Substitutions in a nanobody against a DUF6894 domain-containing protein

The target was a DUF6894 domain-containing protein from Alphaproteobacteria.

Target sequence: MPRYYFDAYDQSDLTRDEEGIHCDLRSEIQERAIDALPDMARDALPNGPNHDFRIQVRDESDRVVFRATLTLTSEWFEGGPAR

Starting nanobody (VHH), numbered sequentially along the chain: QVQLVESGGGLVQAGGSLRLSCAASGRTSSINAMGWFRQAPGKEREFVAAIKLSSGRTYYADSVKGRFTISRDNAKNTVYLQMNSLKPEDTAVYYCAARGNYLPYFGPSYADYWGQGTQVTVSS

Predicted starting complex, target first:
Amino acid sequence: MPRYYFDAYDQSDLTRDEEGIHCDLRSEIQERAIDALPDMARDALPNGPNHDFRIQVRDESDRVVFRATLTLTSEWFEGGPAR
Amino acid sequence: QVQLVESGGGLVQAGGSLRLSCAASGRTSSINAMGWFRQAPGKEREFVAAIKLSSGRTYYADSVKGRFTISRDNAKNTVYLQMNSLKPEDTAVYYCAARGNYLPYFGPSYADYWGQGTQVTVSS
Repeated sequence: MPRYYFDAYDQSDLTRDEEGIHCDLRSEIQERAIDALPDMARDALPNGPNHDFRIQVRDESDRVVFRATLTLTSEWFEGGPAR
Repeated sequence: QVQLVESGGGLVQAGGSLRLSCAASGRTSSINAMGWFRQAPGKEREFVAAIKLSSGRTYYADSVKGRFTISRDNAKNTVYLQMNSLKPEDTAVYYCAARGNYLPYFGPSYADYWGQGTQVTVSS
């Protein structure tokens, strides 16, 4: 059964998955990867106007087969409080 | 830094129920998931169930789905494993575990803290 490795990035901070887990279905890989992103954001935000979270999924040949990214961008327009 | 204390193990007849508890203390802000693993004699430690502490989302091994329920106490850093319809093959030492990383599964290599274990014995 194929094994997949789910690396987690908070900006440039990497948690590399060296254990992996068996997944048979594309949907299982997708759901697991995306499920991690809200937890990362909940614990790290707010933290500046821009912030990226990413899960990269590798196969046993160390090739990236799926990526999910959650990105925060924010900006002020005129009319907001001066400070 | 985090201490895990299990309770609730014991002897029960097949078809019966038990509830395990695991209380976390210390720097509990450093953990974001808790769960249960079990190890039968001569076998490797295997995943049973986990819960994410912020969302309450739960995960189960296929062998226990529909029979076991993991839950948490919102006021405390305590998780519970309700074990129903117990079978002799559920006999094992059950270990509480906790982690602070964000991997999308709870692997034993990435558990940061372990409890001492509590014996569950299911007689036929």

All structures, and every judgement of whether a change helped, hurt or preserved binding, were computed rather than measured.

Design 1. S54R, in CDR2, rendered the binder neither more nor less potent in the prediction. The serine had only grazed target D39. The arginine lay against target R42 on the helix, which added packing but brought like charges together, and these effects may have cancelled. The starting nanobody remained the working design.

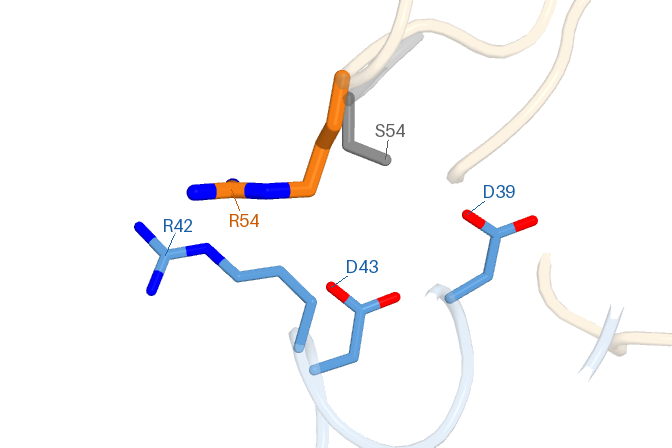
S54R near target D39, R42 and D43, with the old side chain in gray, the new one in orange and target residues in blue. These views use one predicted model apiece and draw its polar contacts as dashes; the text goes by what most predictions agree on, which may be fewer bonds.

Design 2. Following N101D, in CDR3, the complex showed impaired predicted binding. The asparagine had made only slight contact with target T15, and the variant could not be placed reliably on the target. An added negative charge may have been unwelcome near so acidic a surface. N101 was kept.

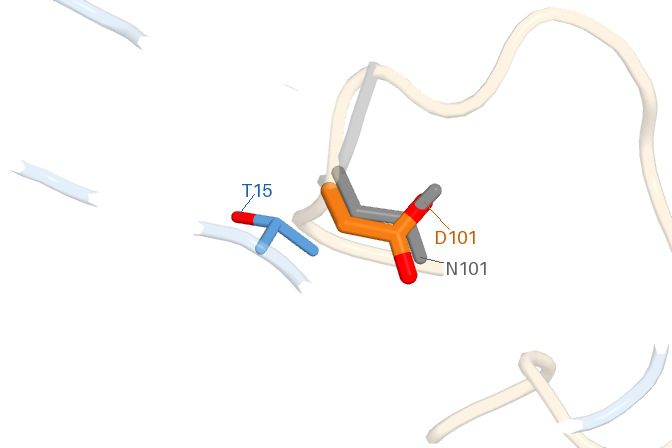
N101D beside target T15.

Design 3. Once Y105F and P108S were made in CDR3, the binder was expected to grip more loosely than the working design. Y105 had rested on target loop residues D17, G20 and I21, hydrogen bonding to D17 and the G20 backbone, while P108 had just brushed target E19. No dependable binding mode emerged. Phenylalanine lacks the hydroxyl for such bonds, a plausible cause, but the substitutions were not separated. Both were dropped.

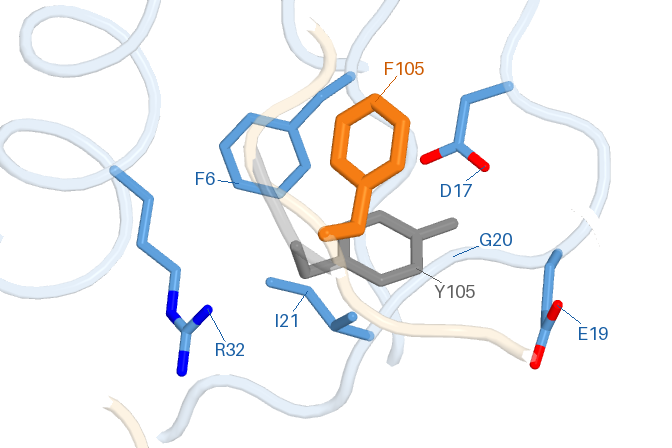
Y105F among target F6, D17, E19, G20, I21 and R32.

Design 4. With Y102K, in CDR3, the modelled interaction was essentially undisturbed. The tyrosine had covered target helix residues D39, M40 and D43 and hydrogen bonded to D43. The lysine formed a salt bridge with D43 instead, and binder K52 lost its hydrogen bond to the backbone of target D35. Charge pairing apparently made up for the lost packing without improving on it, and Y102 stayed.

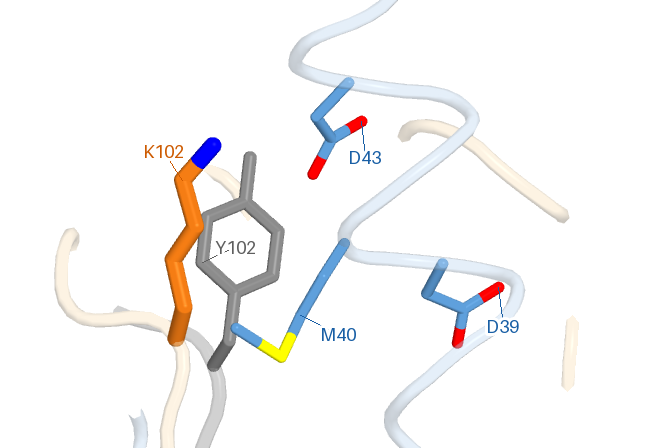
Y102K against target D39, M40 and D43.

Design 5. Y102R with P108G rendered the binder less potent in the prediction. These replaced the ring lying on target D39, M40 and D43 and the proline near target E19, and the resulting complex was too uncertain to interpret. Since lysine had been tolerated at 102, positive charge alone was an unlikely cause. Arginine's shape or a CDR3 loosened by glycine could have been responsible. Neither was retained.

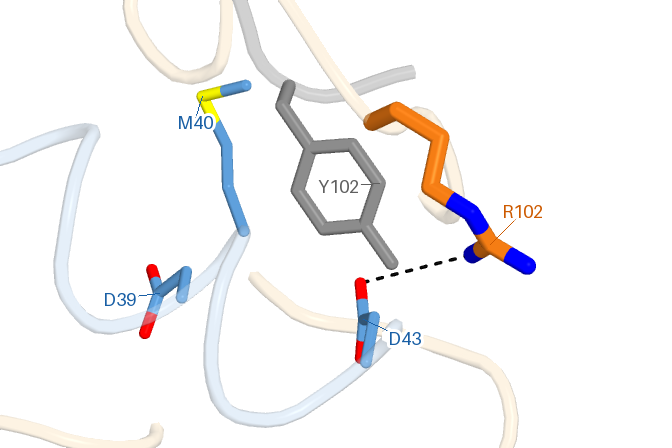
Y102R against target D39, M40 and D43.

Design 6. Following Y59T in CDR2 and Y105G in CDR3, predicted binding was about unchanged. This was surprising, because Y59 had hydrogen bonded to target D35 and Y105 had engaged target D17, G20 and I21. The variant had no trustworthy placement, so contacts could not explain the result, which was weak evidence that either tyrosine was dispensable. The working design kept both.

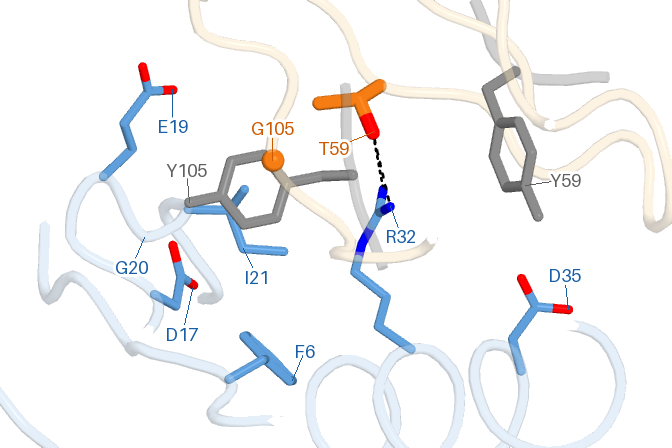
Y105G and Y59T with target F6, D17, E19, G20, I21, R32 and D35.

Design 7. Once S55M was made in CDR2, the binder was expected to hold on about as tightly as before. The serine had been in marginal contact with target D39, and the methionine found no consistent partner. The position seemed too peripheral for a longer hydrophobic side chain to help, and S55 was kept.

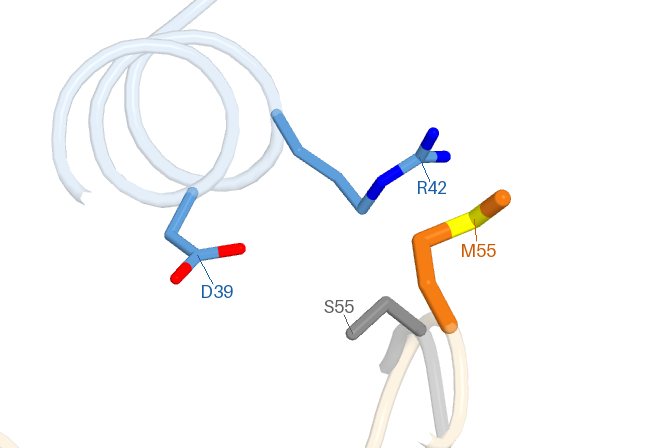
S55M near target D39 and R42.

Design 8. Due to L103D, in CDR3, the predicted interaction was undermined. The leucine had packed against T15 on a target strand, and the aspartate variant gave no reliable complex. Exchanging a hydrophobic side chain for a carboxylate probably cost that packing and may have caused repulsion from nearby target D17. L103 stayed.

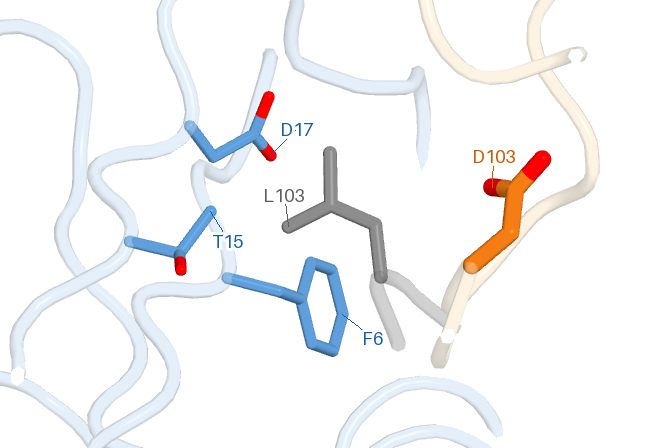
L103D near target F6, T15 and D17.

Design 9. Y102H with S109F, both in CDR3, rendered the binder less potent in the model. Y102 had lain across the target helix, and S109 had sat against target E19, hydrogen bonding through both backbone and side chain. The variant's position on the target was uncertain. Histidine has a shorter reach than tyrosine, and phenylalanine puts bulk in place of a hydroxyl, so either could have contributed. Both were discarded.

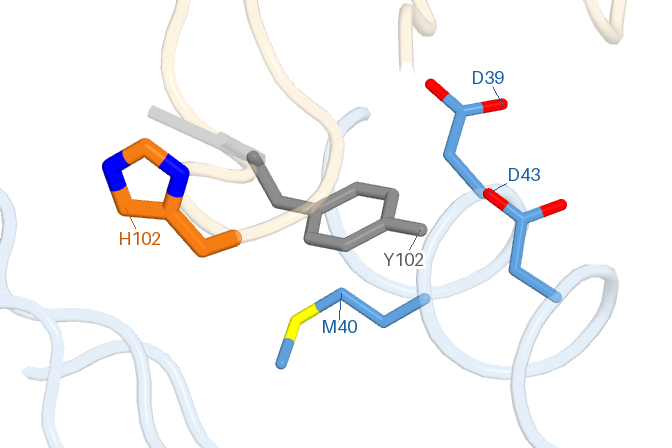
Y102H, overlaid on the earlier design's pose, with target D39, M40 and D43.

Design 10. Following R57S in CDR2 and P108E in CDR3, the complex showed greatly improved predicted binding. R57 had packed and formed a salt bridge with target D35, whereas the serine made no lasting contact. E108 formed a backbone hydrogen bond to target E19, which the proline had only skimmed. Binder P104 also gained packing on target I55, and binder Y110 a hydrogen bond to the backbone of target R16. Removing proline frees a backbone NH and may have let CDR3 settle against the target loop, although neither substitution was tested alone. This became the working design.

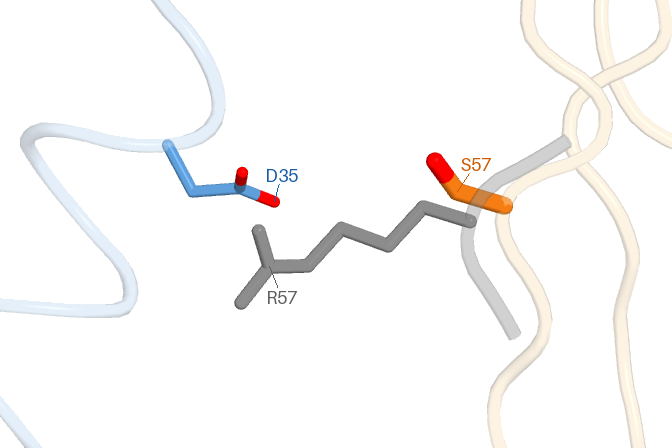
R57S beside target D35.

Design 11. Once N32R was made in CDR1, the binder was expected to grip far more loosely than the new working design. The asparagine had been just within reach of target D43, but the arginine yielded no credible complex despite its complementary charge. So slight a contact did not explain the loss, though the larger side chain may have crowded neighbouring binder loops. N32 was kept.

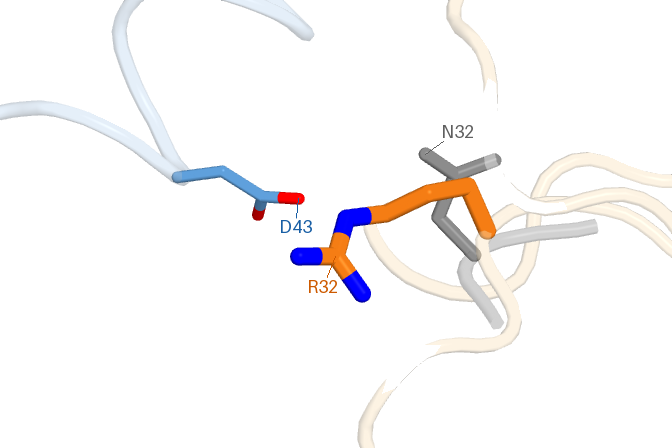
Binder N32R near target D43.

Design 12. Due to S54R, now made alongside S57 and E108, the predicted interaction was reinforced. The serine had scarcely reached target R42. The arginine again packed on R42 despite the like charge, but this time it also formed a salt bridge with target D43. That pairing, absent in design 1, plausibly tipped the balance, and the same substitution had a different value in a different background. R54 joined the working design.

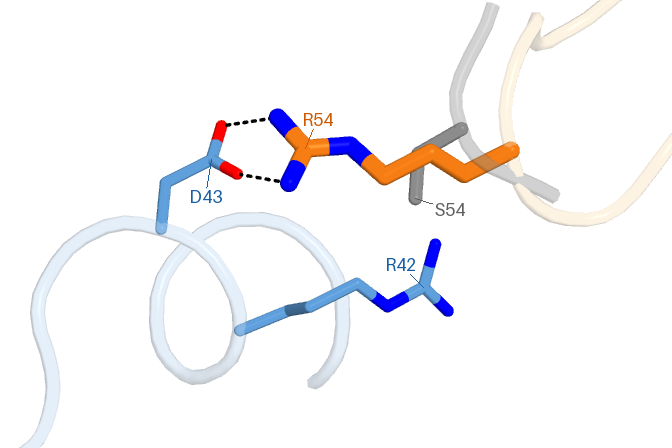
S54R with target R42 and D43.

Design 13. R99Q, in CDR3, rendered the binder much less potent in the prediction. R99 had no persistent contact with the target, and the glutamine variant could not be positioned with confidence, so contacts offered no explanation. The arginine may have supported the shape of CDR3 or supplied useful charge near an acidic target. It was retained.

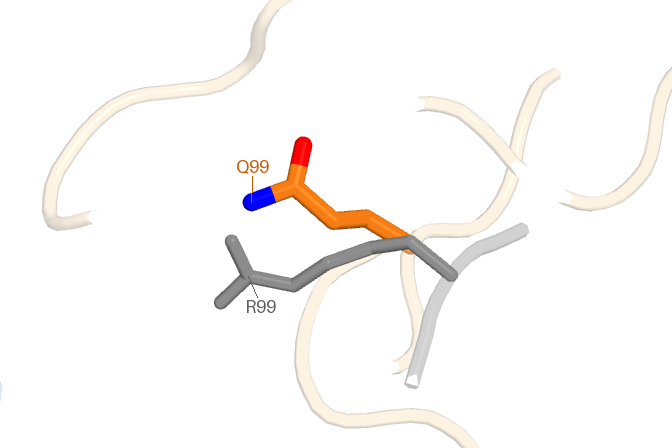
R99Q, with no target residue close enough to be drawn.

Design 14. Following K52F, in CDR2, the complex showed impaired predicted binding. The lysine had formed salt bridges with target D35 and D39 and packed on D39, while the phenylalanine kept no steady hold on the target. Binder Y59 also lost its hydrogen bond to D35. New packing of binder R54 on target D39 and binder Y59 on target R32 did not compensate, suggesting that this acidic face of the helix needed a positive partner. K52 stayed.

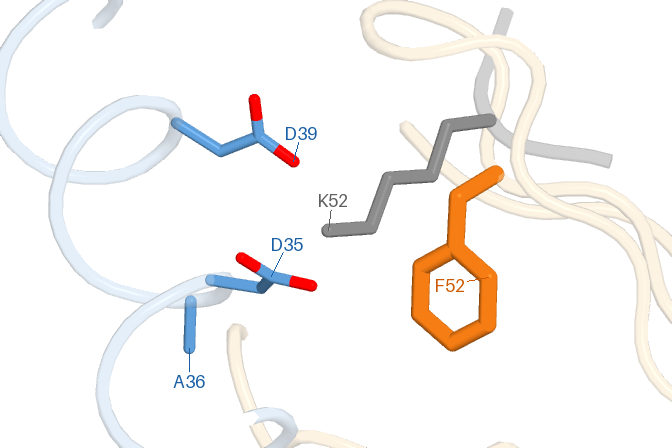
K52F facing target D35, A36 and D39.

Design 15. Once P104I and S109G were made in CDR3, the binder was expected to grip far more loosely. P104 had nestled among target F6, R32, A33, A36 and I55, with a backbone hydrogen bond to R32, and S109 had packed and hydrogen bonded with target E19. No convincing arrangement was found for the variant. Losing the proline's fit, the serine's hydroxyl or rigidity at either position could have mattered. Both were rejected.

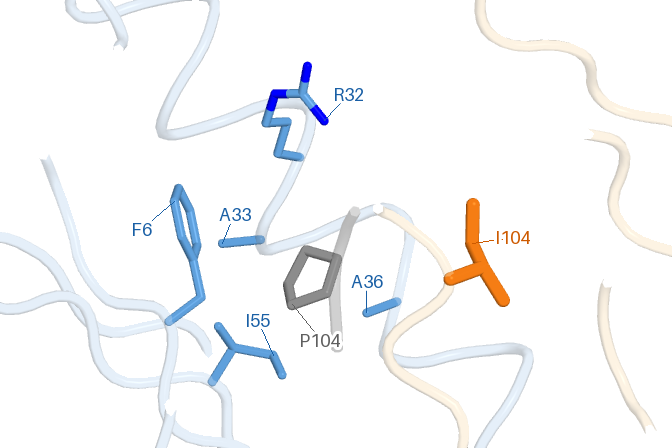
P104I, overlaid on the earlier design's pose, among target F6, R32, A33, A36 and I55.

Design 16. Due to Y59W, in CDR2, the modelled interaction was reinforced. The tyrosine's hydrogen bond to target D35 disappeared, and the tryptophan only grazed target R32. Binder L103 also lost its packing on target T15, as did binder P104 on target A36 and I55. These contacts did not account for the gain, though the bond to D35 was evidently not essential. W59 was carried into the working design.

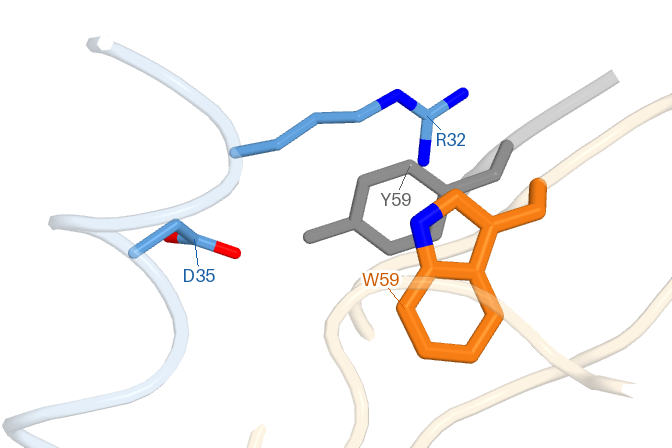
Y59W near target R32 and D35.

Design 17. Y105G alone rendered the binder much less potent in the prediction. The tyrosine had packed on target D17, E19, G20 and I21 and hydrogen bonded to D17 and the G20 backbone, whereas glycine came only faintly into contact with target I21 and R32. Binder K52 lost packing on target D39, and binder S109 on target E19. New hydrogen bonds from binder K52 and S57 to target D35, and packing of binder W59 on target R32, did not make up the difference. Y105 appeared to anchor the target loop in this background, a clearer reading than the uncertain, paired test in design 6, and it was kept.

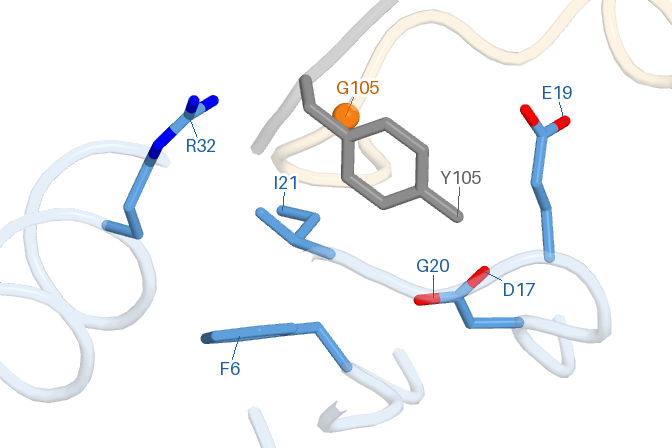
Y105G among target F6, D17, E19, G20, I21 and R32.

Design 18. Following P104M, the complex showed severely impaired predicted binding. The proline had packed on target F6 and R32 and made a backbone hydrogen bond to R32, and the methionine variant had no reliable placement. Together with design 15, this suggested that hydrophobicity was not enough here, and that proline's compact ring or constrained backbone mattered. P104 stayed.

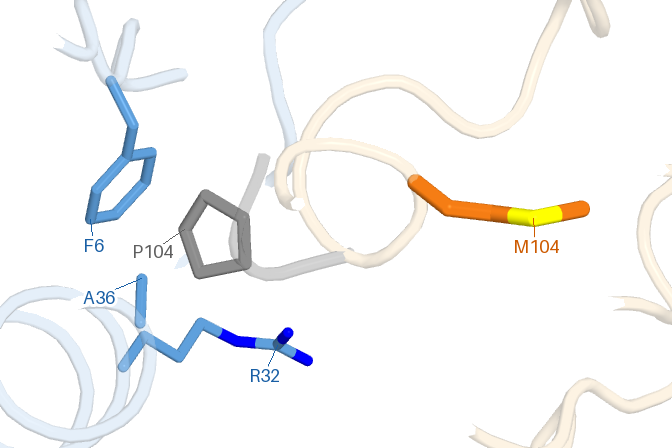
P104M, overlaid on the earlier design's pose, with target F6, R32 and A36.

The best overall was design 16, which carried S54R, R57S, Y59W and P108E. Its predicted binding was far better than that of the starting nanobody, and its interface was modelled with confidence.

Final sequence: QVQLVESGGGLVQAGGSLRLSCAASGRTSSINAMGWFRQAPGKEREFVAAIKLRSGSTWYADSVKGRFTISRDNAKNTVYLQMNSLKPEDTAVYYCAARGNYLPYFGESYADYWGQGTQVTVSS

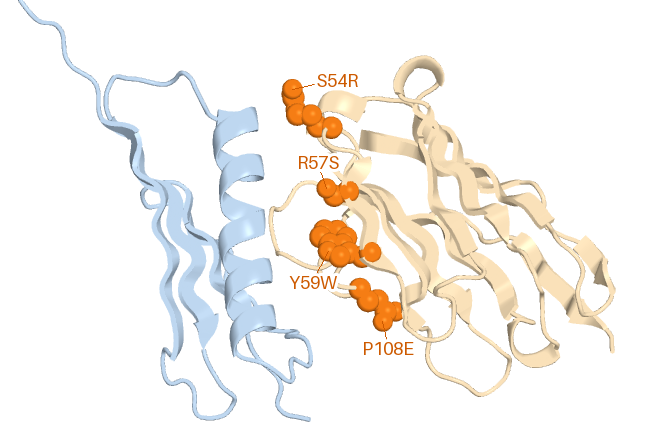
The whole final complex, with the target in pale blue, the binder in pale orange and the side chains that differ from the start as orange spheres.

Along the target helix, the predictions favored positive side chains that reached the acidic residues: binder K52 for target D35 and D39, and binder R54 for target D43. Binder Y102 covered target D39, M40 and D43, where lysine was a comparable alternative in the starting background. Tryptophan was preferred at binder 59, for reasons that remained unclear.

Against target F6 and R32, the predictions favored proline at binder 104, preceded by hydrophobic L103, which finally rested on target D17. The target loop from R16 to I21 was best served by packing combined with hydrogen bonds. These came from binder Y105 at target D17 and G20, binder S109 at target E19, and binder Y110 at the backbone of target R16 and E18. Binder E108 added a backbone bond to E19, and was favored only as tested, together with S57.

The predictions argued against acidic side chains at binder 101 and 103, an aromatic in place of K52, larger hydrophobic residues at 104, and removing the Y105 side chain from the improved design. They also favored keeping binder N32 and R99, where substitutions were very costly although those residues made little or no contact with the target.